# Side-chain requirements at an antibody interface with a DUF2508 protein

A site that mixes exposed hydrocarbon with charged groups poses two chemical problems at once: a binder must cover the nonpolar surface closely, yet leave each charge with either water or a partner. The DUF2508 domain-containing protein from Peptostreptococcaceae presented such a site, with helical leucines and tyrosines bordered by charged residues and a lysine-bearing loop. An antibody Fv was edited against it, and each design was built from and compared with the running best. All structures and effects on binding described here were computed rather than measured.

Target sequence: MTYINFFKKEIDEEDQLINELRNAYSDLKSAESFFQSVKDPDLVDYAVFRLEAAKSRYSYFLKKAKESGVKSKSVYSL

Starting Fv: VH: QVQLQQSGAELMKPGASVKISCKSTGYTFTDYYMEWIKQRPGHGLEWIGEIDPENGKTNYNEKFKGKATFTADTSSNTAYMQLSSLTFEDSAVYYCARLEGLFVPEIIDYWGQGTSVTVSS VL: DIVMTQSPSSLSASLGGRVTITCKASQDIDNDVGWYQHRPGKGPRLLIHYTFILDPGIPSRFSGGGSGRDYSFNISNLEPEDIATYYCLQSRSKYTFGGGTKLEIK

Co-folded model of the target and the binder:
């Protein structure tokens, strides 16, 4: 890894964490929407497991972003 | 450890102005918006507005435009709110709080201890 | 402005018990709800965001739920330090707090 590639990799990793957190949030919204719309009782367990997995993924990436020092304003949107 | 330390209680007369300070420690002051919140006795919490400490840009609740003015001093990591033309309705506890943008959506996560302002004749 | 109607305004419960607090929004807020604990003499403390996501370090005896306009917050296994006023906050459009719920332990 060259000196220039080292700095680019570090920046790309922060952008990747922001993207993963945004994707995890989008998945959380989708999983909840599905859970709310489930009509078939045979799909209730699937809907619950999907929602719990999405919560776990979101919480994981939130924790990682906080540990790596991702800037708050870089993900802030008014 | 994130901490927001506010200035002490103020006893003021109607028509005066007051300036409340909020000193930040344990994080990078300019990376987070600072929020200001009002709590009147017997009433809930009311959002006053926010400031970006990096560039001084502000966003006020319309109800508080002309009443509240926010500033920030990046050399001391301190945010300020000035309340002008005080009336009895300005008697409240005022909080500063940090906006966490890592959450999607954003959420207010750490709060100061509050500053009591009492306006009386 | 989005109005948050929180109930009850006060409640009493026993140690080890369970309480439920509700907030109803004047419009759909797409789970953009936080819950805060306000103990006397201290600043408020974030417990939950996005309806049901615990803030890091918050015990699992705190929980939240709901959707659309109707949201709930629960505390199980009540402890003496849970004596506080609790607030919901919507963050869908600016910020609006519920009126608060004062919790006492009897």
């Amino acid at each position: 890894m060259t000196y220039i590639n080292f700095f680019k990799k570090e920046i790309d990793e922060e952008d990747q964490l922001i993207n993963e957190l945004r994707n995890a949030y989008s998945d959380l919204k989708s999983a909840e929407s599905f859970f709310q719309s489930v009509k078939d009782p045979d799909l209730v367990d699937y809907a619950v497991f999907r929602l719990e997995a999405a919560k776990s993924r979101y919480s994981y990436f939130l924790k990682k972003a906080k540990e790596s020092g991702v800037k708050s304003k870089s993900v802030y949107s008014l | 450890q994130v901490q927001l330390q506010q200035s002490g209680a103020e006893l003021m007369k109607p028509g005066a102005s007051v300036k409340i300070s909020c000193k930040s420690t344990g994080y990078t002051f300019t990376d987070y918006y600072m929020e200001w919140i009002k709590q009147r006795p017997g009433h809930g919490l009311e959002w006053i507005g926010e400031i970006d400490p990096e560039n001084g840009k502000t966003n006020y609740n319309e109800k508080f435009k002309g009443k509240a003015t926010f500033t920030a001093d990046t050399s001391s990591n301190t945010a300020y709110m000035q309340l002008s033309s005080l009336t009895f309705e300005d008697s409240a506890v005022y909080y500063c709080a940090r906006l966490e943008g890592l959450f999607v959506p954003e959420i207010i996560d750490y709060w100061g201890q509050g500053t009591s302002v009492t306006v009386s004749s | 402005d989005i109005v948050m109607t929180q109930s009850p305004s006060s409640l009493s419960a026993s140690l080890g018990g369970r309480v439920t607090i509700t907030c109803k929004a004047s419009q759909d807020i797409d789970n953009d709800v936080g819950w805060y604990q306000h103990r006397p003499g201290k600043g408020p403390r974030l417990l939950i965001h996005y309806t049901f996501i615990l803030d890091p370090g918050i015990p699992s005896r705190f929980s939240g739920g709901g959707s659309g306009r109707d949201y709930s917050f629960n505390i199980s296994n009540l402890e003496p330090e849970d004596i506080a006023t609790y607030y919901c906050l919507q963050s869908r459009s600016k910020y609006t707090f519920g009126g608060g719920t004062k919790l006492e332990i009897k």

Residues are numbered sequentially along each chain, not by an antibody scheme. In the starting model, the light chain covered target Y25, L28, K55 and Y58 and made polar contacts with K29 and E32. Heavy-chain CDR-H3 reached target Y25 and L62, while CDR-H1 and CDR-H2 met the target's C-terminal stretch, K71 to L78.

## The C-terminal stretch and the light-chain contacts

The first design carried heavy-chain Y33->F, at a CDR-H1 tyrosine that lay against target K73, Y76 and L78. The predicted effect on binding was neutral. Phenylalanine touched target K73, S74 and L78; elsewhere, heavy-chain L102 reached target L21 and heavy-chain D31 lost a backbone hydrogen bond to target K73. The hydroxyl appeared dispensable, and the starting Fv remained the running best.

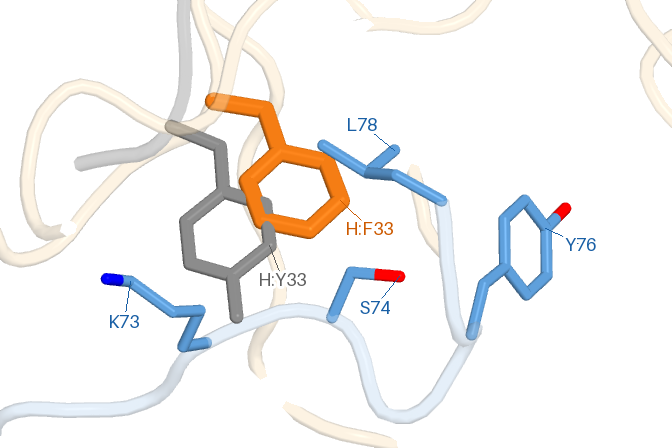
Heavy-chain Y33->F with target K73, S74, Y76 and L78, showing the old side chain in gray, the new one in orange and target residues in blue. Only one of the repeated predictions is pictured each time, with dashes for its possible hydrogen bonds; the description keeps to bonds found in a majority of the models.

Heavy-chain Y32->W + E106->G replaced a tyrosine resting on target S72 and a glutamate that touched target Y76 and hydrogen-bonded to the S77 backbone. The modelled hold on the target was essentially unchanged. Tryptophan still met S72, whereas glycine made no lasting contact. Either the glutamate had contributed little, or gains elsewhere, including a backbone hydrogen bond between heavy-chain D31 and target S72, offset its loss.

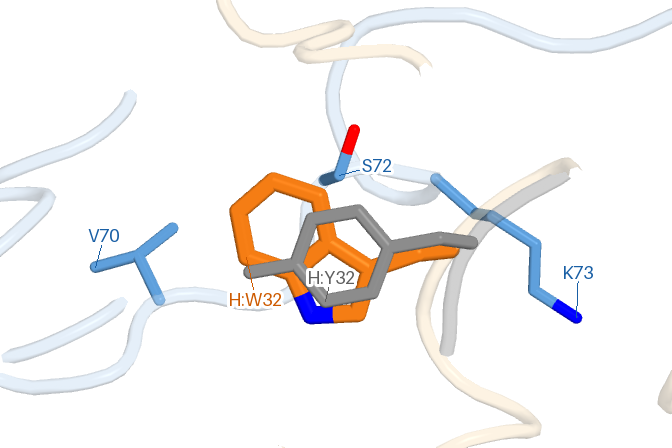
Heavy-chain Y32->W with target V70, S72 and K73.

The heavy-chain F103->L + light-chain F52->M design removed two rings, the first lying against target L62 and the second against L28, E32 and K55. It was predicted to be neither a stronger nor a weaker binder. Leucine met target Y58 instead, and methionine retained L28 and K55, suggesting that nonaromatic hydrophobic side chains could serve here.

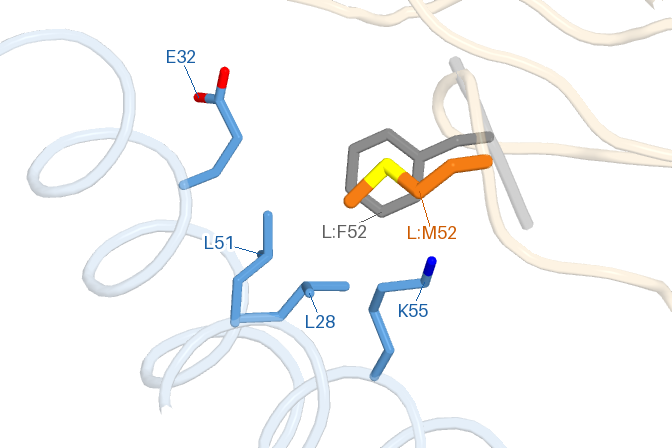
Light-chain F52->M with target L28, E32, L51 and K55.

Next came heavy-chain D31->E + P105->L. The aspartate had touched target K71 and shared a backbone hydrogen bond with K73, while the proline had touched Y25. The computed outcome was no appreciable change. Glutamate kept only the K71 contact, leucine spanned target Y25 and Y58, and heavy-chain L102 reached target L21. Both edits may have been inconsequential, or their effects may have cancelled.

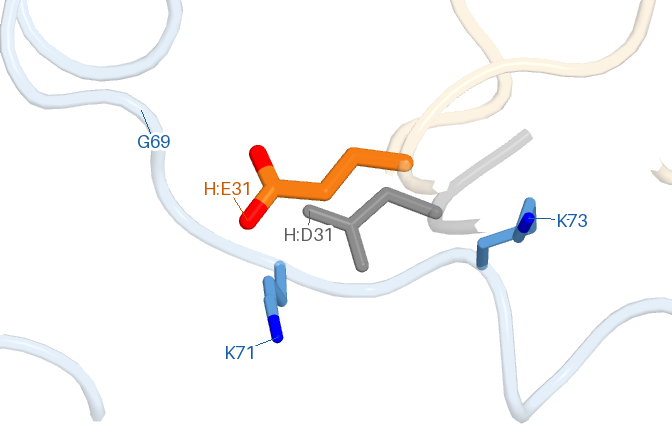
Heavy-chain D31->E with target G69, K71 and K73.

Heavy-chain Y33->W + light-chain H49->Y enlarged both the ring beside target K73, Y76 and L78 and a framework histidine that touched and hydrogen-bonded to target Y58. Our calculations indicated that the pair disfavored complex formation. No reliable bound arrangement emerged, so new contacts could not be assigned. Crowding by either larger ring was plausible but unconfirmed.

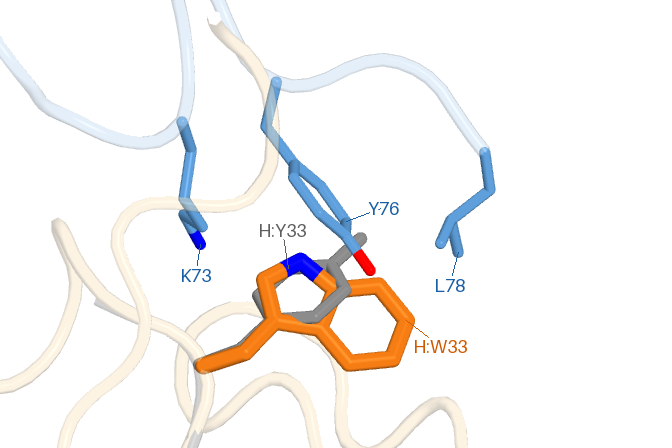
Heavy-chain Y33->W, overlaid on the earlier design's pose, with target K73, Y76 and L78.

Heavy-chain Y33->F + L99->F altered the same tyrosine together with a CDR-H3 leucine that had no persistent target contact. With both introduced, the predicted verdict for binding was no change. Heavy-chain F33 preserved the tyrosine's partners, and heavy-chain F99 touched target Y76 and hydrogen-bonded through its backbone to S72. Added contact along this stretch seemed to bring little.

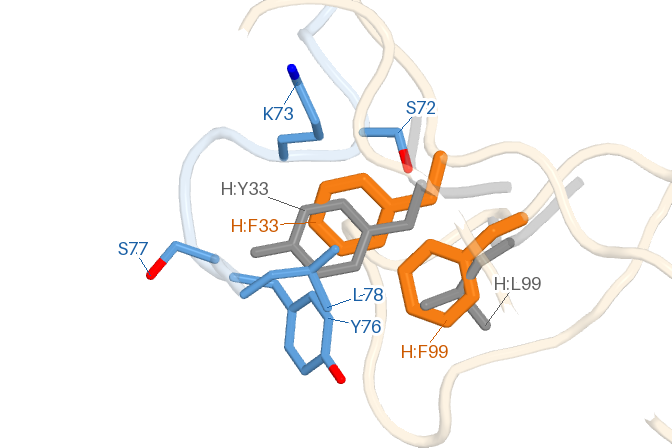
Heavy-chain Y33->F + L99->F with target S72, K73, Y76, S77 and L78.

Heavy-chain G101->E + light-chain F52->L replaced a glycine that grazed target S72 and the ring covering L28, E32 and K55. The computed effect on binding was detrimental, and the Fv could not be placed on the target with confidence. Glutamate may have constrained CDR-H3 or introduced an unsuitable charge, or branched leucine may have fitted less well than flexible methionine. The starting Fv was still the running best.

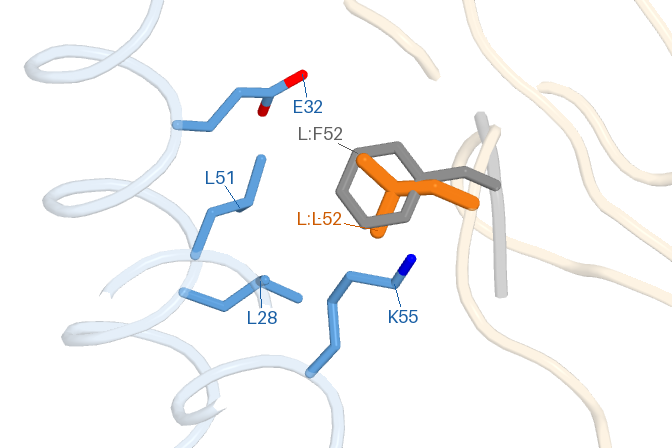
Light-chain F52->L with target L28, E32, L51 and K55.

## The helical face and the adjoining loop

Heavy-chain P105->I changed the CDR-H3 proline whose contact had been confined to target Y25. With this edit, the predicted hold on the target tightened, and the design became the running best. Isoleucine lay against target L21, Y25 and Y58, while heavy-chain L102 gained L21 and heavy-chain F103 gained R22 and Y25. Its β-branched side chain probably filled this nonpolar patch more completely, shielding it from water. Leucine at the same position had not reached L21, suggesting that shape mattered as well as hydrophobicity, although leucine was tested only alongside another edit.

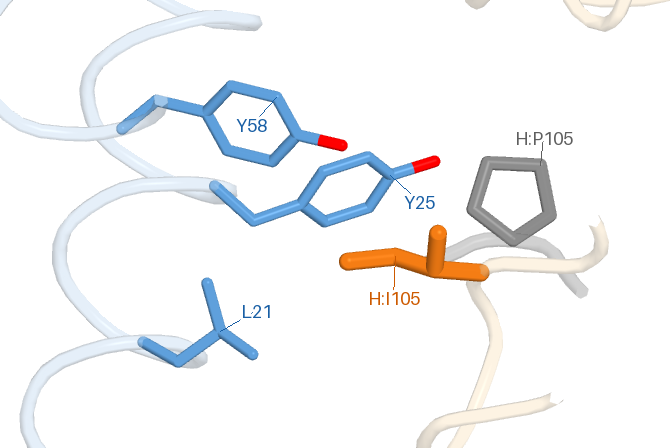
Heavy-chain P105->I with target L21, Y25 and Y58.

The heavy-chain T30->S + D31->A design was built from this running best, in which the threonine backbone hydrogen-bonded to target K73 and the aspartate touched K71. It was the stronger predicted binder, and both edits were carried forward. The serine backbone now bonded to target K71, and alanine paired backbone to backbone with S72. Heavy-chain G101 paired similarly with target K73, and heavy-chain I107 reached target L62, while heavy-chain D52 and E54 lost their salt bridges to K73. Smaller side chains may have let the target loop settle differently, at the modest cost of ion pairs that compete with water. Neither edit was tested alone.

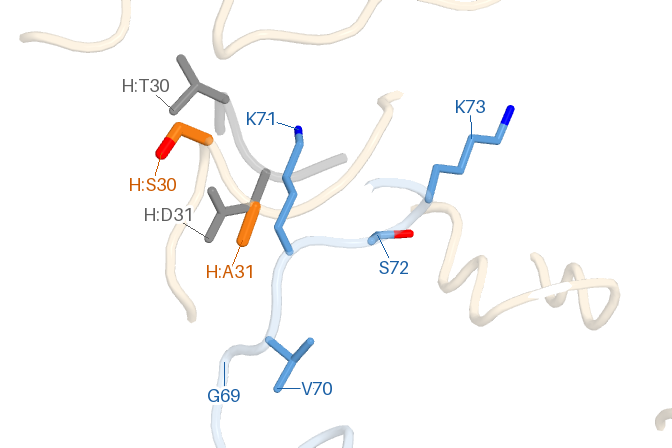
Heavy-chain T30->S + D31->A with target G69, V70, K71, S72 and K73.

The next change was heavy-chain E100->T + G101->H. The glutamate had rested against target K66, and the glycine backbone had hydrogen-bonded to S72 and K73. The computed outcome was an improvement, making this design the running best. Threonine kept the K66 contact, while histidine retained the backbone bond to S72 and lay against K73. Heavy-chain L102 gained target S72, and heavy-chain F103 lost a contact with target L21. The imidazole may have supplied surface that glycine lacked, and touching K66 evidently required no carboxylate at this position, but the gain could be assigned only to the pair.

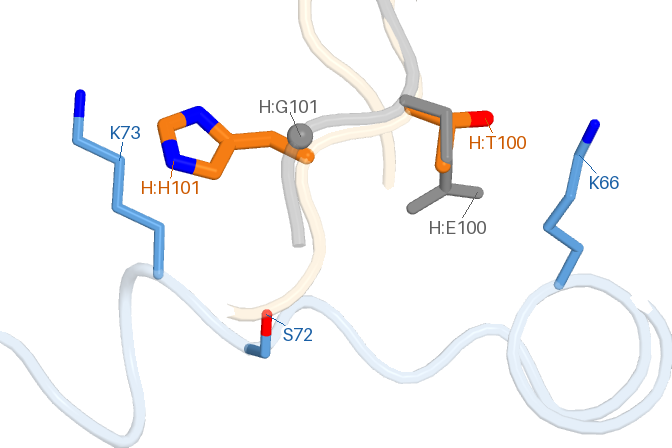
Heavy-chain E100->T + G101->H with target K66, S72 and K73.

## The loops surrounding CDR-H3

Heavy-chain Y32->R replaced a tyrosine that by now only brushed target K66. Our calculations indicated that the edit was neutral toward complex formation. Arginine hydrogen-bonded to the backbone of target A65, K66 and V70, while heavy-chain L102 lost target S72. The cost of desolvating and ordering a long, charged side chain may have consumed the benefit.

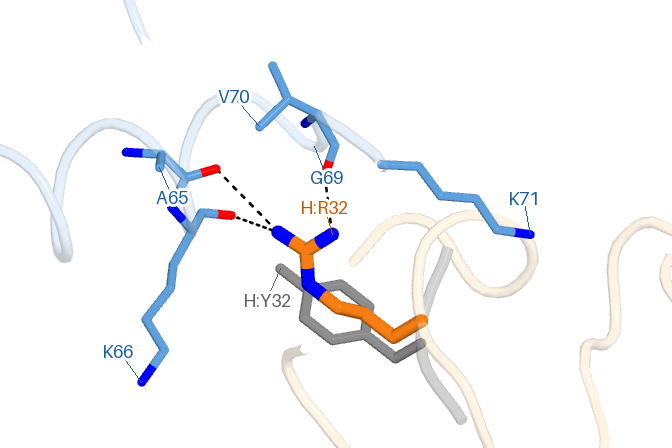
Heavy-chain Y32->R with target A65, K66, G69, V70 and K71.

Heavy-chain A31->R lengthened a residue in marginal contact with target K71. The predicted verdict was no change in binding. Arginine formed a salt bridge with target E14 and a hydrogen bond to the G69 backbone, and heavy-chain L102 shifted from target S72 to V70. However, heavy-chain Y33 lost target K73 and heavy-chain H101 lost its bond to target S72, so new interactions apparently just replaced old ones.

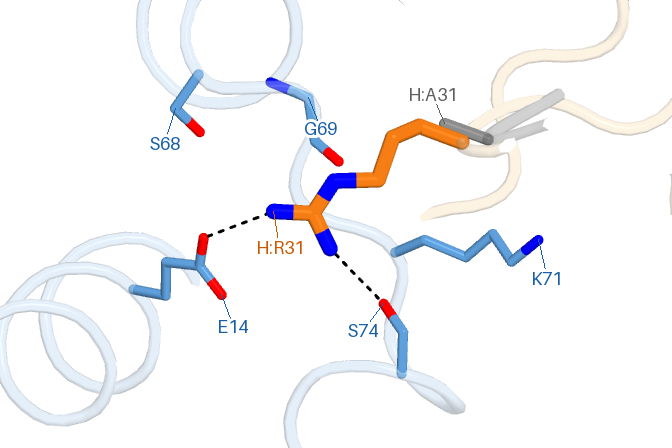
Heavy-chain A31->R with target E14, S68, G69, K71 and S74.

Heavy-chain D52->W + light-chain Y50->N exchanged an aspartate that no longer engaged the target and a tyrosine that covered target Y25 and L28. The modelled effect on binding was detrimental. Tryptophan reached target S72 and asparagine hydrogen-bonded to E32, but the tyrosine's contacts disappeared and light-chain I53 also lost target L28. Uncovering this nonpolar surface was the likeliest cause, although a penalty from the tryptophan could not be excluded.

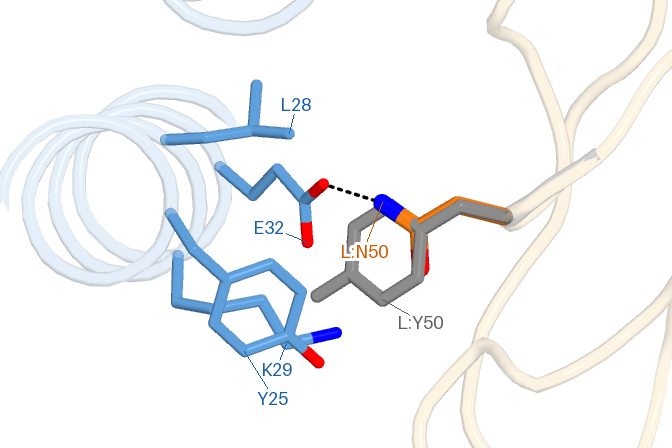
Light-chain Y50->N with target Y25, L28, K29 and E32.

Heavy-chain A31->R + E106->F altered the alanine grazing target K71 and a glutamate that now lacked a stable target partner. The predicted hold on the target stayed about the same. Arginine again engaged target E14 and G69, with the same losses at S72 and K73. Phenylalanine only skimmed target V75, probably burying too little surface to matter.

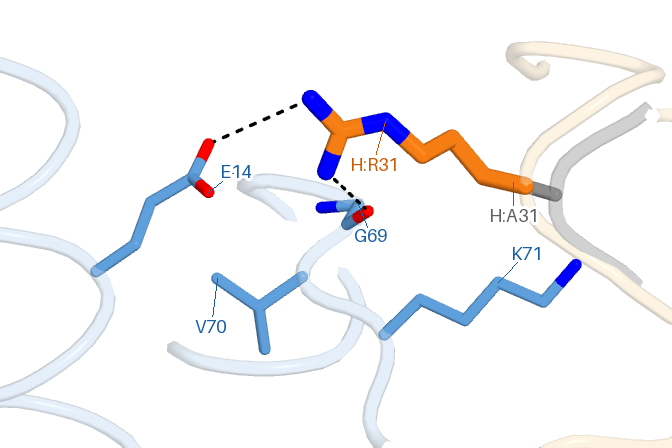
Heavy-chain A31->R with target E14, G69, V70 and K71.

The heavy-chain Y33->L + E106->F design replaced the ring against target K73 and the same unengaged glutamate. In the calculations it bound neither more nor less strongly than the running best. Leucine brushed target K71, phenylalanine found no consistent partner, and heavy-chain H101 and L102 lost their contacts with target S72. These loop contacts appeared to be expendable.

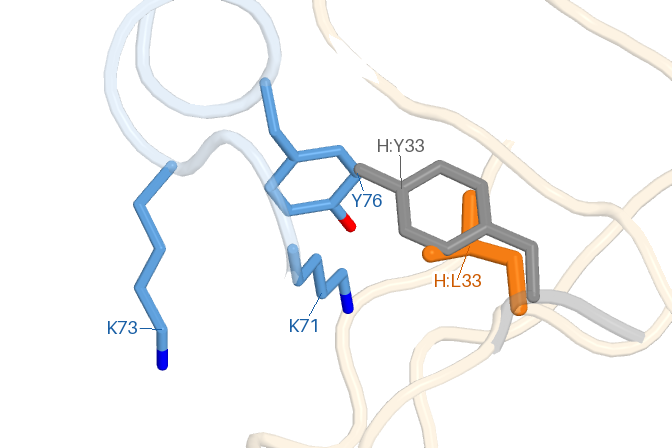
Heavy-chain Y33->L with target K71, K73 and Y76.

Heavy-chain Y33->L was then made alone, again removing the ring beside target K73. The computed outcome was no change in binding. Leucine made no sustained target contact, and heavy-chain L102 lost target S72, supporting the inference that this ring contributed little in the running best.

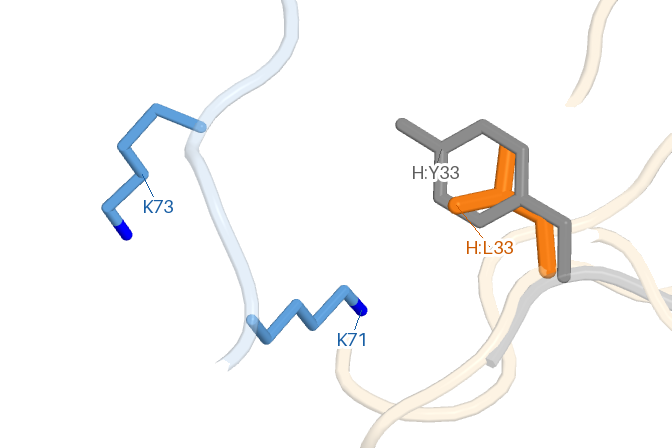
Heavy-chain Y33->L with target K71 and K73.

Heavy-chain A31->R + Y33->L combined edits at the residues next to target K71 and K73, respectively. Our calculations indicated that the combination was neutral toward complex formation. Arginine bridged to target E14 and contacted G69 and K71, leucine met V75, and heavy-chain L102 exchanged target S72 for V70. This edge of the site seemed to accept several roughly equivalent arrangements.

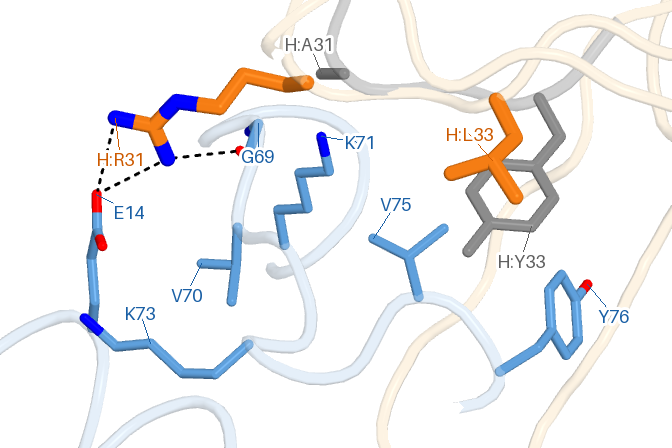
Heavy-chain A31->R + Y33->L with target E14, G69, V70, K71, K73, V75 and Y76.

## The interface as a whole

The best design overall carried heavy-chain T30->S + D31->A + E100->T + G101->H + P105->I, with the light chain unchanged. Its predicted binding was far better than that of the starting Fv, although the interface was modelled with only moderate confidence.

Final Fv: VH: QVQLQQSGAELMKPGASVKISCKSTGYTFSAYYMEWIKQRPGHGLEWIGEIDPENGKTNYNEKFKGKATFTADTSSNTAYMQLSSLTFEDSAVYYCARLTHLFVIEIIDYWGQGTSVTVSS VL: DIVMTQSPSSLSASLGGRVTITCKASQDIDNDVGWYQHRPGKGPRLLIHYTFILDPGIPSRFSGGGSGRDYSFNISNLEPEDIATYYCLQSRSKYTFGGGTKLEIK

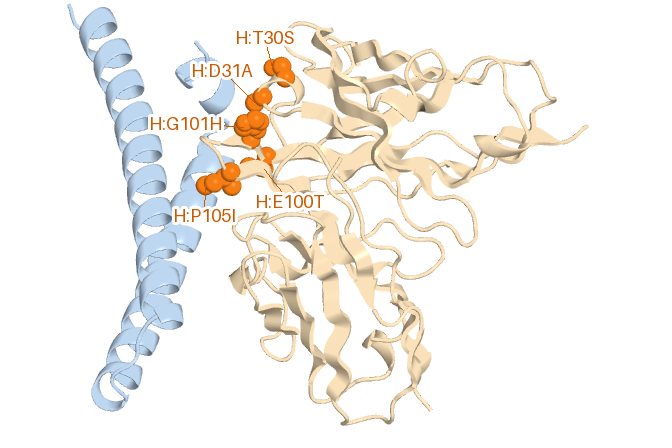
The final complex, with the target in pale blue, the binder in pale orange and the side chains that differ from the start as orange spheres.

The predictions favored close hydrophobic coverage of the target's helical face at L21, Y25, L28, Y58 and L62. Heavy-chain L102, F103, V104, I105 and I107 supplied much of it, and isoleucine at 105 was the only gain traced to a single edit. Light-chain Y50, F52 and I53 completed the cover with bulky, largely nonpolar side chains, and light-chain H49 hydrogen-bonded to target Y58. Around this patch, light-chain D30 and heavy-chain E54 and D109 formed salt bridges with target K29, K71 and K66, respectively, although heavy-chain R98 left a like charge near K66.

Beside the target loop, the predictions favored small residues at heavy-chain 30 and 31, and threonine with histidine at heavy-chain 100 and 101, each supported only as a pair. They gave no reward for arginine at heavy-chain 31 or 32, or for phenylalanine at heavy-chain 106. They argued against enlarging heavy-chain 33 and light-chain 49 together, pairing glutamate at heavy-chain 101 with leucine at light-chain 52, and trading the light-chain Y50 ring for a small polar group while adding bulk at heavy-chain 52.